Student: A phenylalanine near the start of the target, an ArsR-family transcriptional regulator from Pseudomonadota, touches several side chains of a 78-residue minibinder.

The target is: MLSIEEACQGFAAVGSEPRMGVLLAIVQAGEDGLLFREVGERTGIPASTLSHHLRFLTAARLIVQERRGRETINRPNFEQLEQLSGFILKTCCAAVPGRTGKEKSEAAK

The starting binder is: SRARRERRDSIIGFLQALHPFIRVVDRDTGANDETVAEQIIEILQAAGDGDELSPELSRALDNFKEAIRTFRAIFAAQ

In silico complex, binder last:
Amino acid sequence: MLSIEEACQGFAAVGSEPRMGVLLAIVQAGEDGLLFREVGERTGIPASTLSHHLRFLTAARLIVQERRGRETINRPNFEQLEQLSGFILKTCCAAVPGRTGKEKSEAAK
Amino acid sequence: SRARRERRDSIIGFLQALHPFIRVVDRDTGANDETVAEQIIEILQAAGDGDELSPELSRALDNFKEAIRTFRAIFAAQ
């Protein structure tokens, strides 16, 4: 389902060790997400650098930012992250026709 | 919900297995993020075609594939 361009953006976004740490902190918070301050507290990354990482992750659609009053909540985009994982399996590991990790005869709608 | 928690855990496992693979590719290319990402796609395509990879890269990819397959089995079980 992901295009090569979308997958490439995802890989570039998680290719930096500090940026991966930011993403992991946000993913671990789950649907509740994290405020900017909370991401900074968990990762130890200075505010200016952290802002850059969050913009990169947002541009790659791996997180979604939601404005809540004067604050912004950073939430994981689970659908995009799951699609990136699926792209990898499809690209490297689809060895058998009709058995691309699905045992059923049709895909879910 | 439970489905969301399992989805979250699946993604965490995926990211934790993917990162060492990316580090190996980055070391080999010495390039910026965008170029490394393109190399990752080429390496995945080569692996899918059965091409040989360096031993370090092959090992990292194998560990990553095992993590995803385990996670997929858990995810498919609801």

Tutor: That is target Phe11, which faces binder helix 2. Every structure here, and every verdict on binding, is computed rather than measured.

Student: Binder Arg72, in helix 3, grazes target Leu89. Does Arg72Gln make the association less stable?

Tutor: No, predicted stability is about the same. Glutamine rests against Leu89 without evident benefit, so the start remains our baseline, the best design so far.

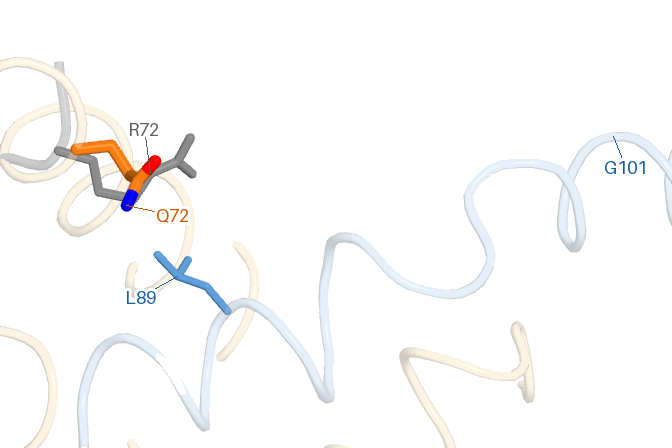
Arg72Gln near target Leu89 and Gly101, with the old side chain gray, the new orange and target residues blue. Dashes in these pictures mark polar contacts in a single prediction; the discussion ignores those that don't recur across predictions.

Student: In helix 1, Ile11 touches target Val27, Phe78, Leu81 and Glu82, and Phe14 touches Leu84, Ser85 and Ile88. Helix 2's Gly48 skims target Thr91 and Cys92. Does Ile11Asn+Phe14Ser+Gly48Trp retain, exceed or fall short of baseline binding?

Tutor: It is predicted to fall far short, with no reliable placement. Putting polar groups against a greasy surface may be responsible, though no replacement is isolated.

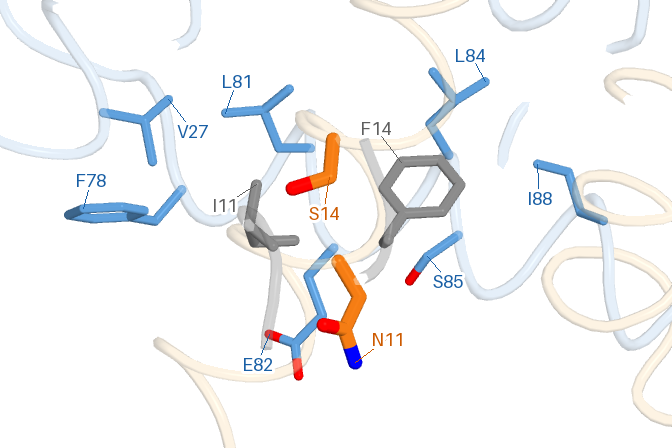
Ile11Asn+Phe14Ser overlaid on the earlier pose, near target Val27, Phe78 and Ile88.

Student: Asp26, in helix 1, has no steady target contact. Does the binder bind better with Asp26Lys?

Tutor: Yes, far better in the prediction, and this becomes the baseline. Lysine hydrogen-bonds to the backbone of target Gly15, probably because it is long and can donate a bond, unlike aspartate. Binder Leu18 gains target Met20, while binder Asp33 trades Ala12 and Arg19 for Ser16.

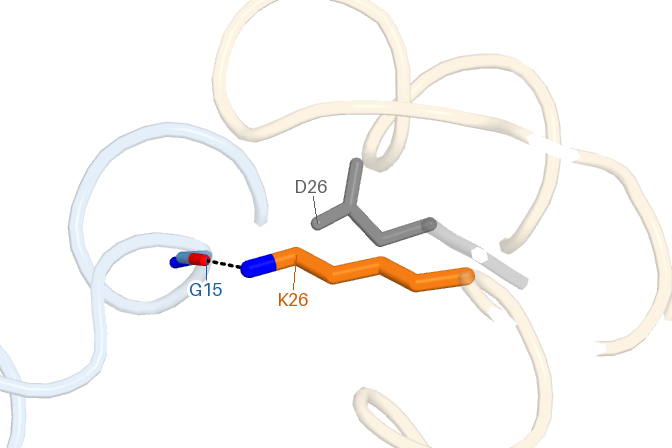
Asp26Lys beside target Gly15.

Student: Asp49, in helix 2, brushes target Gly101. Does binding drop with Asp49Glu?

Tutor: No, predicted binding holds steady, and the baseline stays. Glutamate keeps the charge and finds no lasting partner, although binder Phe71 gains target Glu82.

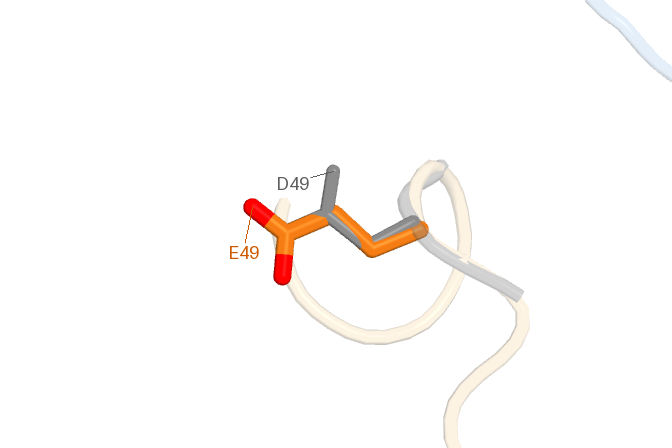
Asp49Glu, with no target residue close enough to draw.

Student: Binder Leu18 touches target Met20, loop residue Asp33 touches Ser16, and helix 2's Ile41 touches Phe11 and Phe87. How does affinity change with Leu18Lys+Asp33Thr+Ile41Leu?

Tutor: Predicted affinity falls sharply, and no dependable pose emerges. A charge at Leu18's nonpolar contact is a plausible cause, but the three effects cannot be separated.

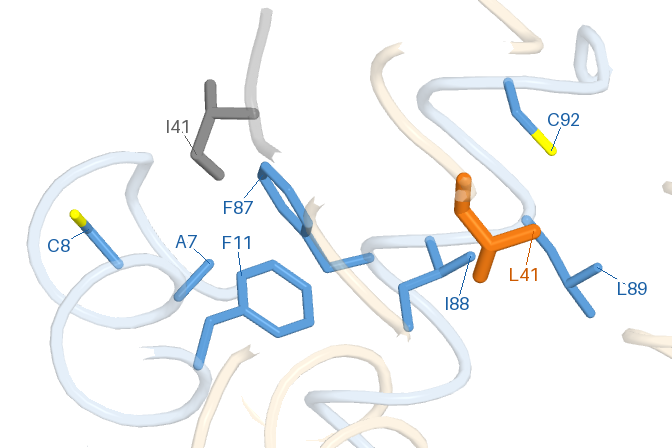
Ile41Leu overlaid on the earlier pose, near target Cys8, Phe11 and Phe87.

Student: Leu44, in helix 2, nestles among target Phe11, Ile88, Thr91 and Cys92. Does Leu44Glu destabilize the association?

Tutor: Yes, the modelled association becomes far less stable. Glutamate keeps only Cys92, the binder shifts, and its Phe14 loses target Ile88. This hydrophobic patch probably cannot compensate a carboxylate for leaving water.

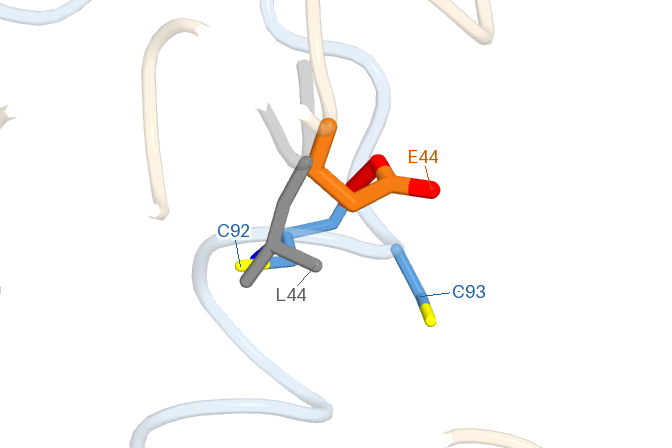
Leu44Glu near target Cys92 and Cys93, with the old binder overlaid on the new pose.

Student: Binder Gly48 now shares a backbone hydrogen bond with target Cys92. How does Gly48Asn compare with the baseline?

Tutor: It retains the predicted binding and is not adopted. Asparagine lightly touches target Thr91, Ala94 and Ala95, so glycine seems dispensable.

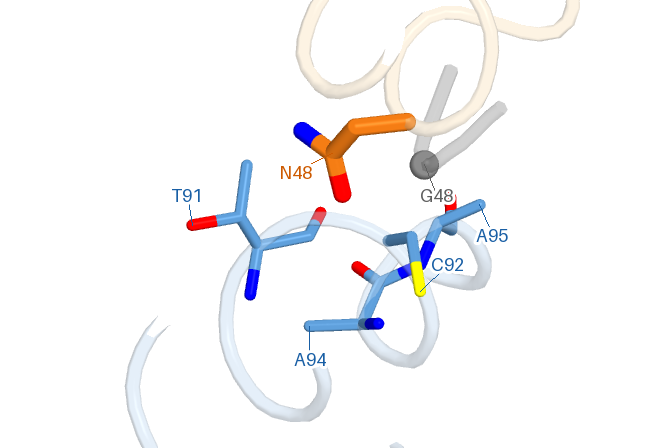
Gly48Asn near target Thr91, Cys92, Ala94 and Ala95.

Student: Binder Asp33 meets target Ser16, helix 2's Val36 grazes Gly15, and Gly48 bonds to Cys92. Is binding better with Asp33Thr+Val36Asn+Gly48Phe?

Tutor: No, it is predicted to be far worse. Threonine skims target Gly15, asparagine has no steady partner, and phenylalanine lies against target Thr91 and Val96. Binder Glu34 gains a salt bridge to target Arg19, while binder Arg23 loses its bridge to Glu17. Bulk at 48 or polarity at 36 might disturb the fit.

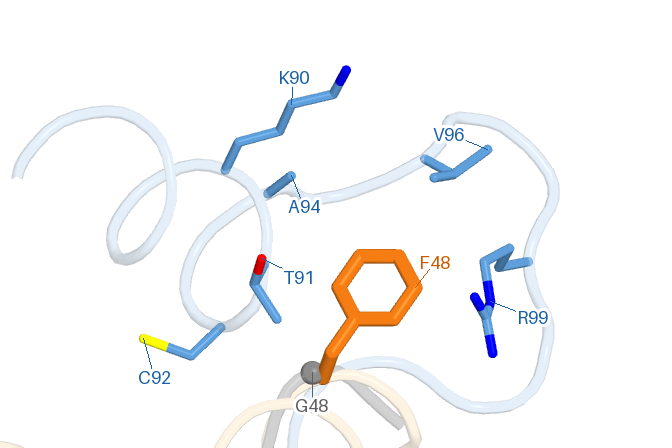
Gly48Phe near target Thr91, Cys92 and Val96.

Student: Helix 1's His19 touches target Glu17 and Met20, binder Asp49 brushes Gly101, and helix 3's Phe75 lacks steady contact. Does binding drop with His19Gly+Asp49Arg+Phe75Met?

Tutor: No, predicted binding climbs, and all three enter the baseline. The new residues only graze target Met20, Glu103 and Glu82, respectively, while binder Arg72 gains a hydrogen bond to target Ser85. That bond may help, but no single replacement can take credit.

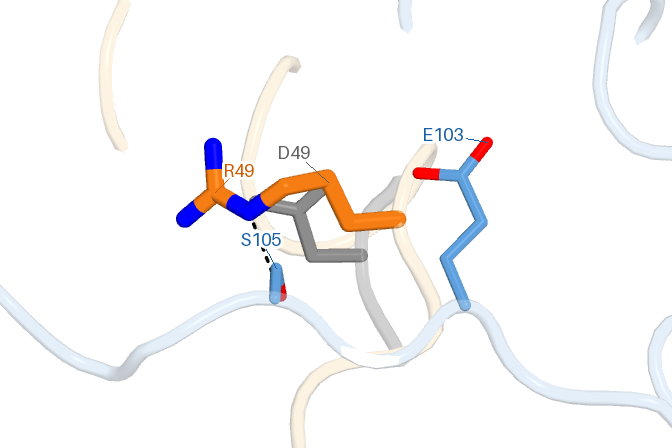
Asp49Arg near target Glu103 and Ser105.

Student: Binder Phe14 contacts target Leu84, Ser85 and Ile88; Ile41 contacts Cys8, Phe11 and Phe87; and Arg49 skims Glu103. What does Phe14Thr+Ile41Asp+Arg49Asn do to affinity?

Tutor: Predicted affinity falls steeply, and the pose moves. Threonine just reaches target Ser85, aspartate hydrogen-bonds to target Thr91, and asparagine has no stable contact. Lost hydrophobic packing probably outweighs the new bond.

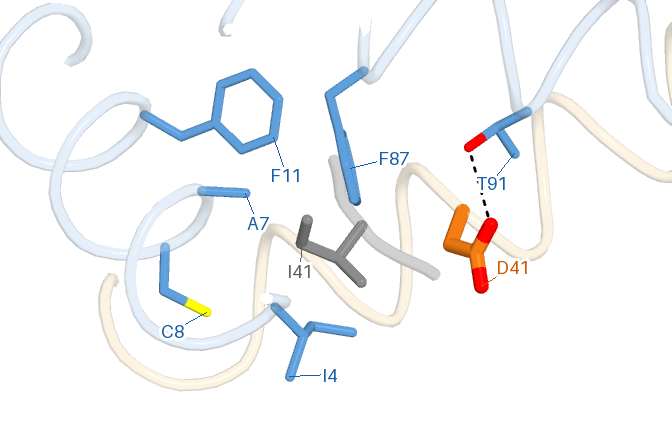
Ile41Asp near target Cys8, Phe11, Phe87 and Thr91.

Student: Binder Asp33 still rests on target Ser16. Does Asp33Thr alone make the association less stable?

Tutor: No, computed stability is about the same, and the baseline stands. Threonine also touches Ser16. This suggests that its companion replacements caused the earlier losses.

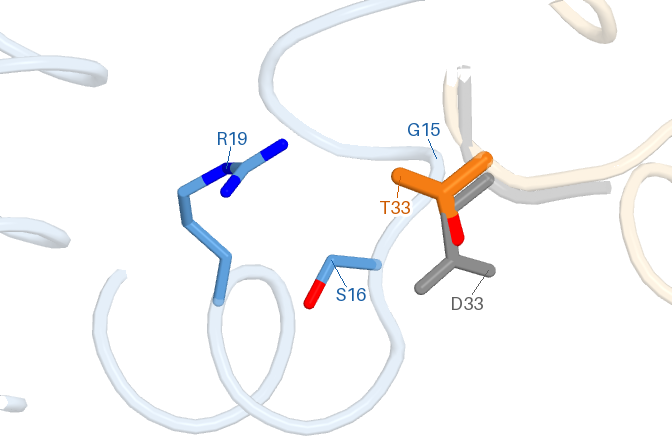
Asp33Thr near target Gly15, Ser16 and Arg19.

Student: Ala47, in helix 2, sits against target Cys92. Does Ala47Leu match, exceed or fall short of the baseline?

Tutor: Its predicted binding falls short. Leucine keeps Cys92 and binder Lys65 gains it, but Gly48's backbone bond disappears, as do helix 3 contacts from Ile68 to target Ser85 and Arg69 to target Leu89. The larger side chain may crowd this corner.

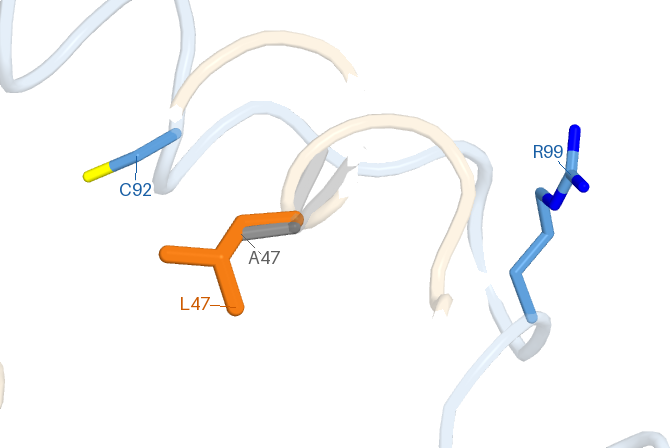
Ala47Leu near target Cys92 and Arg99.

Student: Arg4, in helix 1, forms a salt bridge with target Glu31. Does the binder bind better with Arg4Glu?

Tutor: No, about the same by prediction, so arginine stays. Glutamate has no steady contact, and an exposed bridge may be worth little. Binder Gly48's bond disappears here too, so losing it is unlikely to explain Ala47Leu by itself.

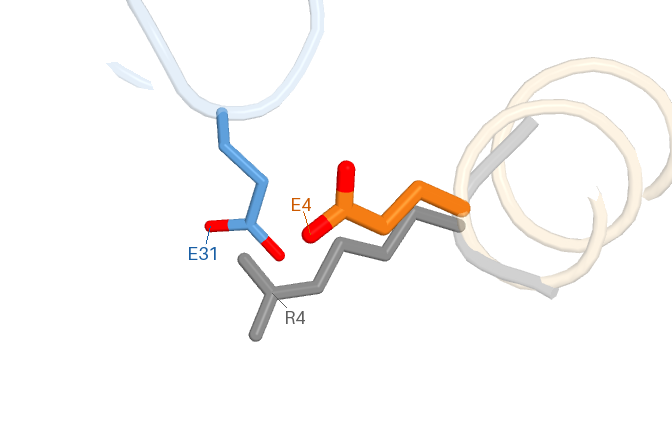
Arg4Glu near target Glu31.

Student: Binder Ile11 lies against target Val27, Phe78, Leu81 and Glu82. Does binding drop with Ile11Ala?

Tutor: No, modelled binding climbs, giving a new baseline. Alanine keeps only Phe78, but binder Phe14 gains target Leu81 and binder Leu15 gains Val27. Binder Arg7 switches its bridge from target Glu82 to Glu31, while Arg8 loses Val27 and Phe78. A small nonpolar residue may let helix 1 settle more comfortably.

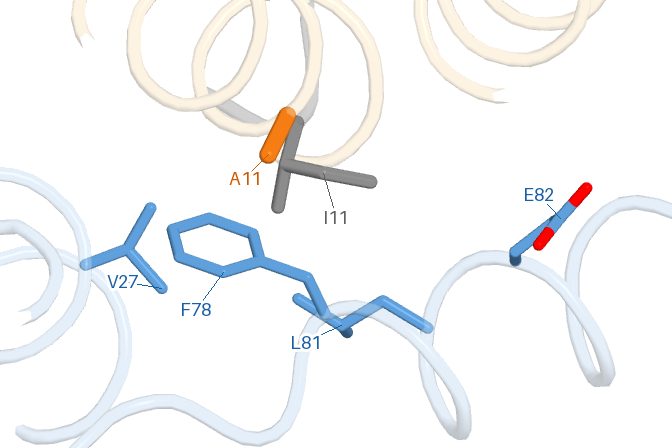
Ile11Ala near target Val27, Phe78, Leu81 and Glu82.

Student: Binder Arg72 now hydrogen-bonds to target Ser85 and the Glu82 backbone, and touches Gly86. How does affinity respond to Arg72Ile?

Tutor: Predicted affinity holds steady, and the baseline is unchanged. Isoleucine only brushes those residues and target Leu89. Perhaps arginine's bonds barely repay the cost of immobilizing it.

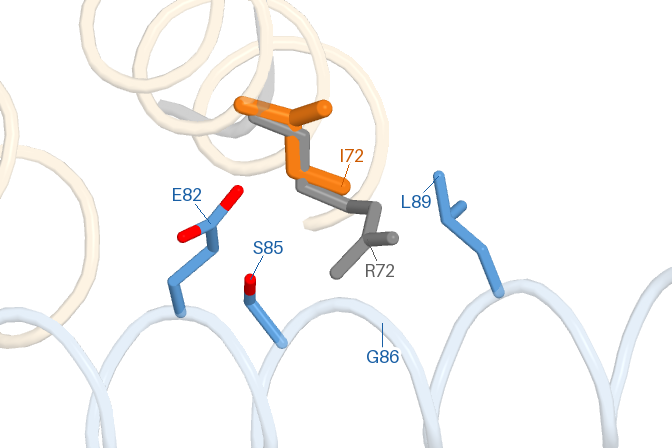
Arg72Ile near target Glu82, Ser85, Gly86 and Leu89.

Student: Ala37, in helix 2, touches target Cys8, Phe11 and Ala12. Does Ala37Gln weaken the association?

Tutor: No, expected stability is about the same, and alanine stays. Glutamine keeps those partners, suggesting room for a longer side chain, though binder Ile41 loses target Ile4.

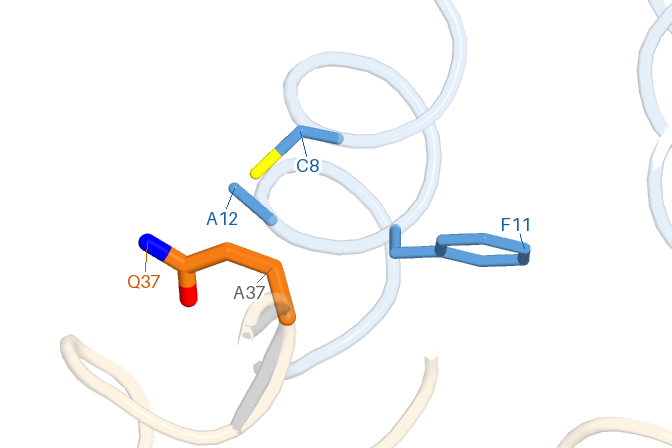
Ala37Gln near target Cys8, Phe11 and Ala12.

Student: Binder Ile41 contacts target Ile4, Cys8 and Phe11. Does Ile41Val retain, exceed or fall short of baseline binding?

Tutor: It is predicted to retain it, without displacing the baseline. Valine keeps only Phe11, which may be enough nonpolar contact here.

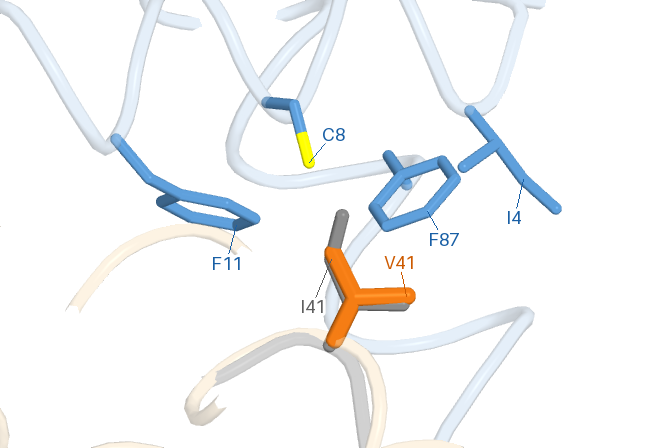
Ile41Val near target Ile4, Cys8, Phe11 and Phe87.

Student: Which design is best overall?

Tutor: The one carrying Ile11Ala+His19Gly+Asp26Lys+Asp49Arg+Phe75Met. It is predicted to bind far better than the start, with a confidently modelled interface.

Its sequence is: SRARRERRDSAIGFLQALGPFIRVVKRDTGANDETVAEQIIEILQAAGRGDELSPELSRALDNFKEAIRTFRAIMAAQ

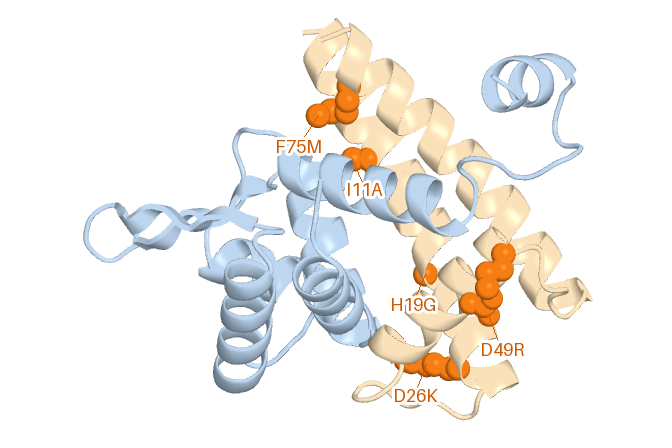
The final complex, with the target pale blue, the binder pale orange and side chains that differ from the start as orange spheres.

Student: What does this target want from a binder?

Tutor: The predictions favor a hydrophobic face, most clearly binder Leu44 against target Phe11, Ile88, Thr91 and Cys92, with isoleucine or valine at binder position 41. Binder Phe14, Leu15 and Leu18 extend that face toward target Leu81, Val27 and Met20, although their case rests on contacts or combined replacements.

They also favor lysine at binder position 26, reaching the backbone of target Gly15, and small alanines at 11 and 47. Binder Gly19, Arg49 and Met75 are supported only as a group, while positions 4, 33, 37, 48, 49 and 72 tolerate the single replacements tried. They argue against a negative charge at 44, extra bulk at 47, and combinations that make the hydrophobic face polar.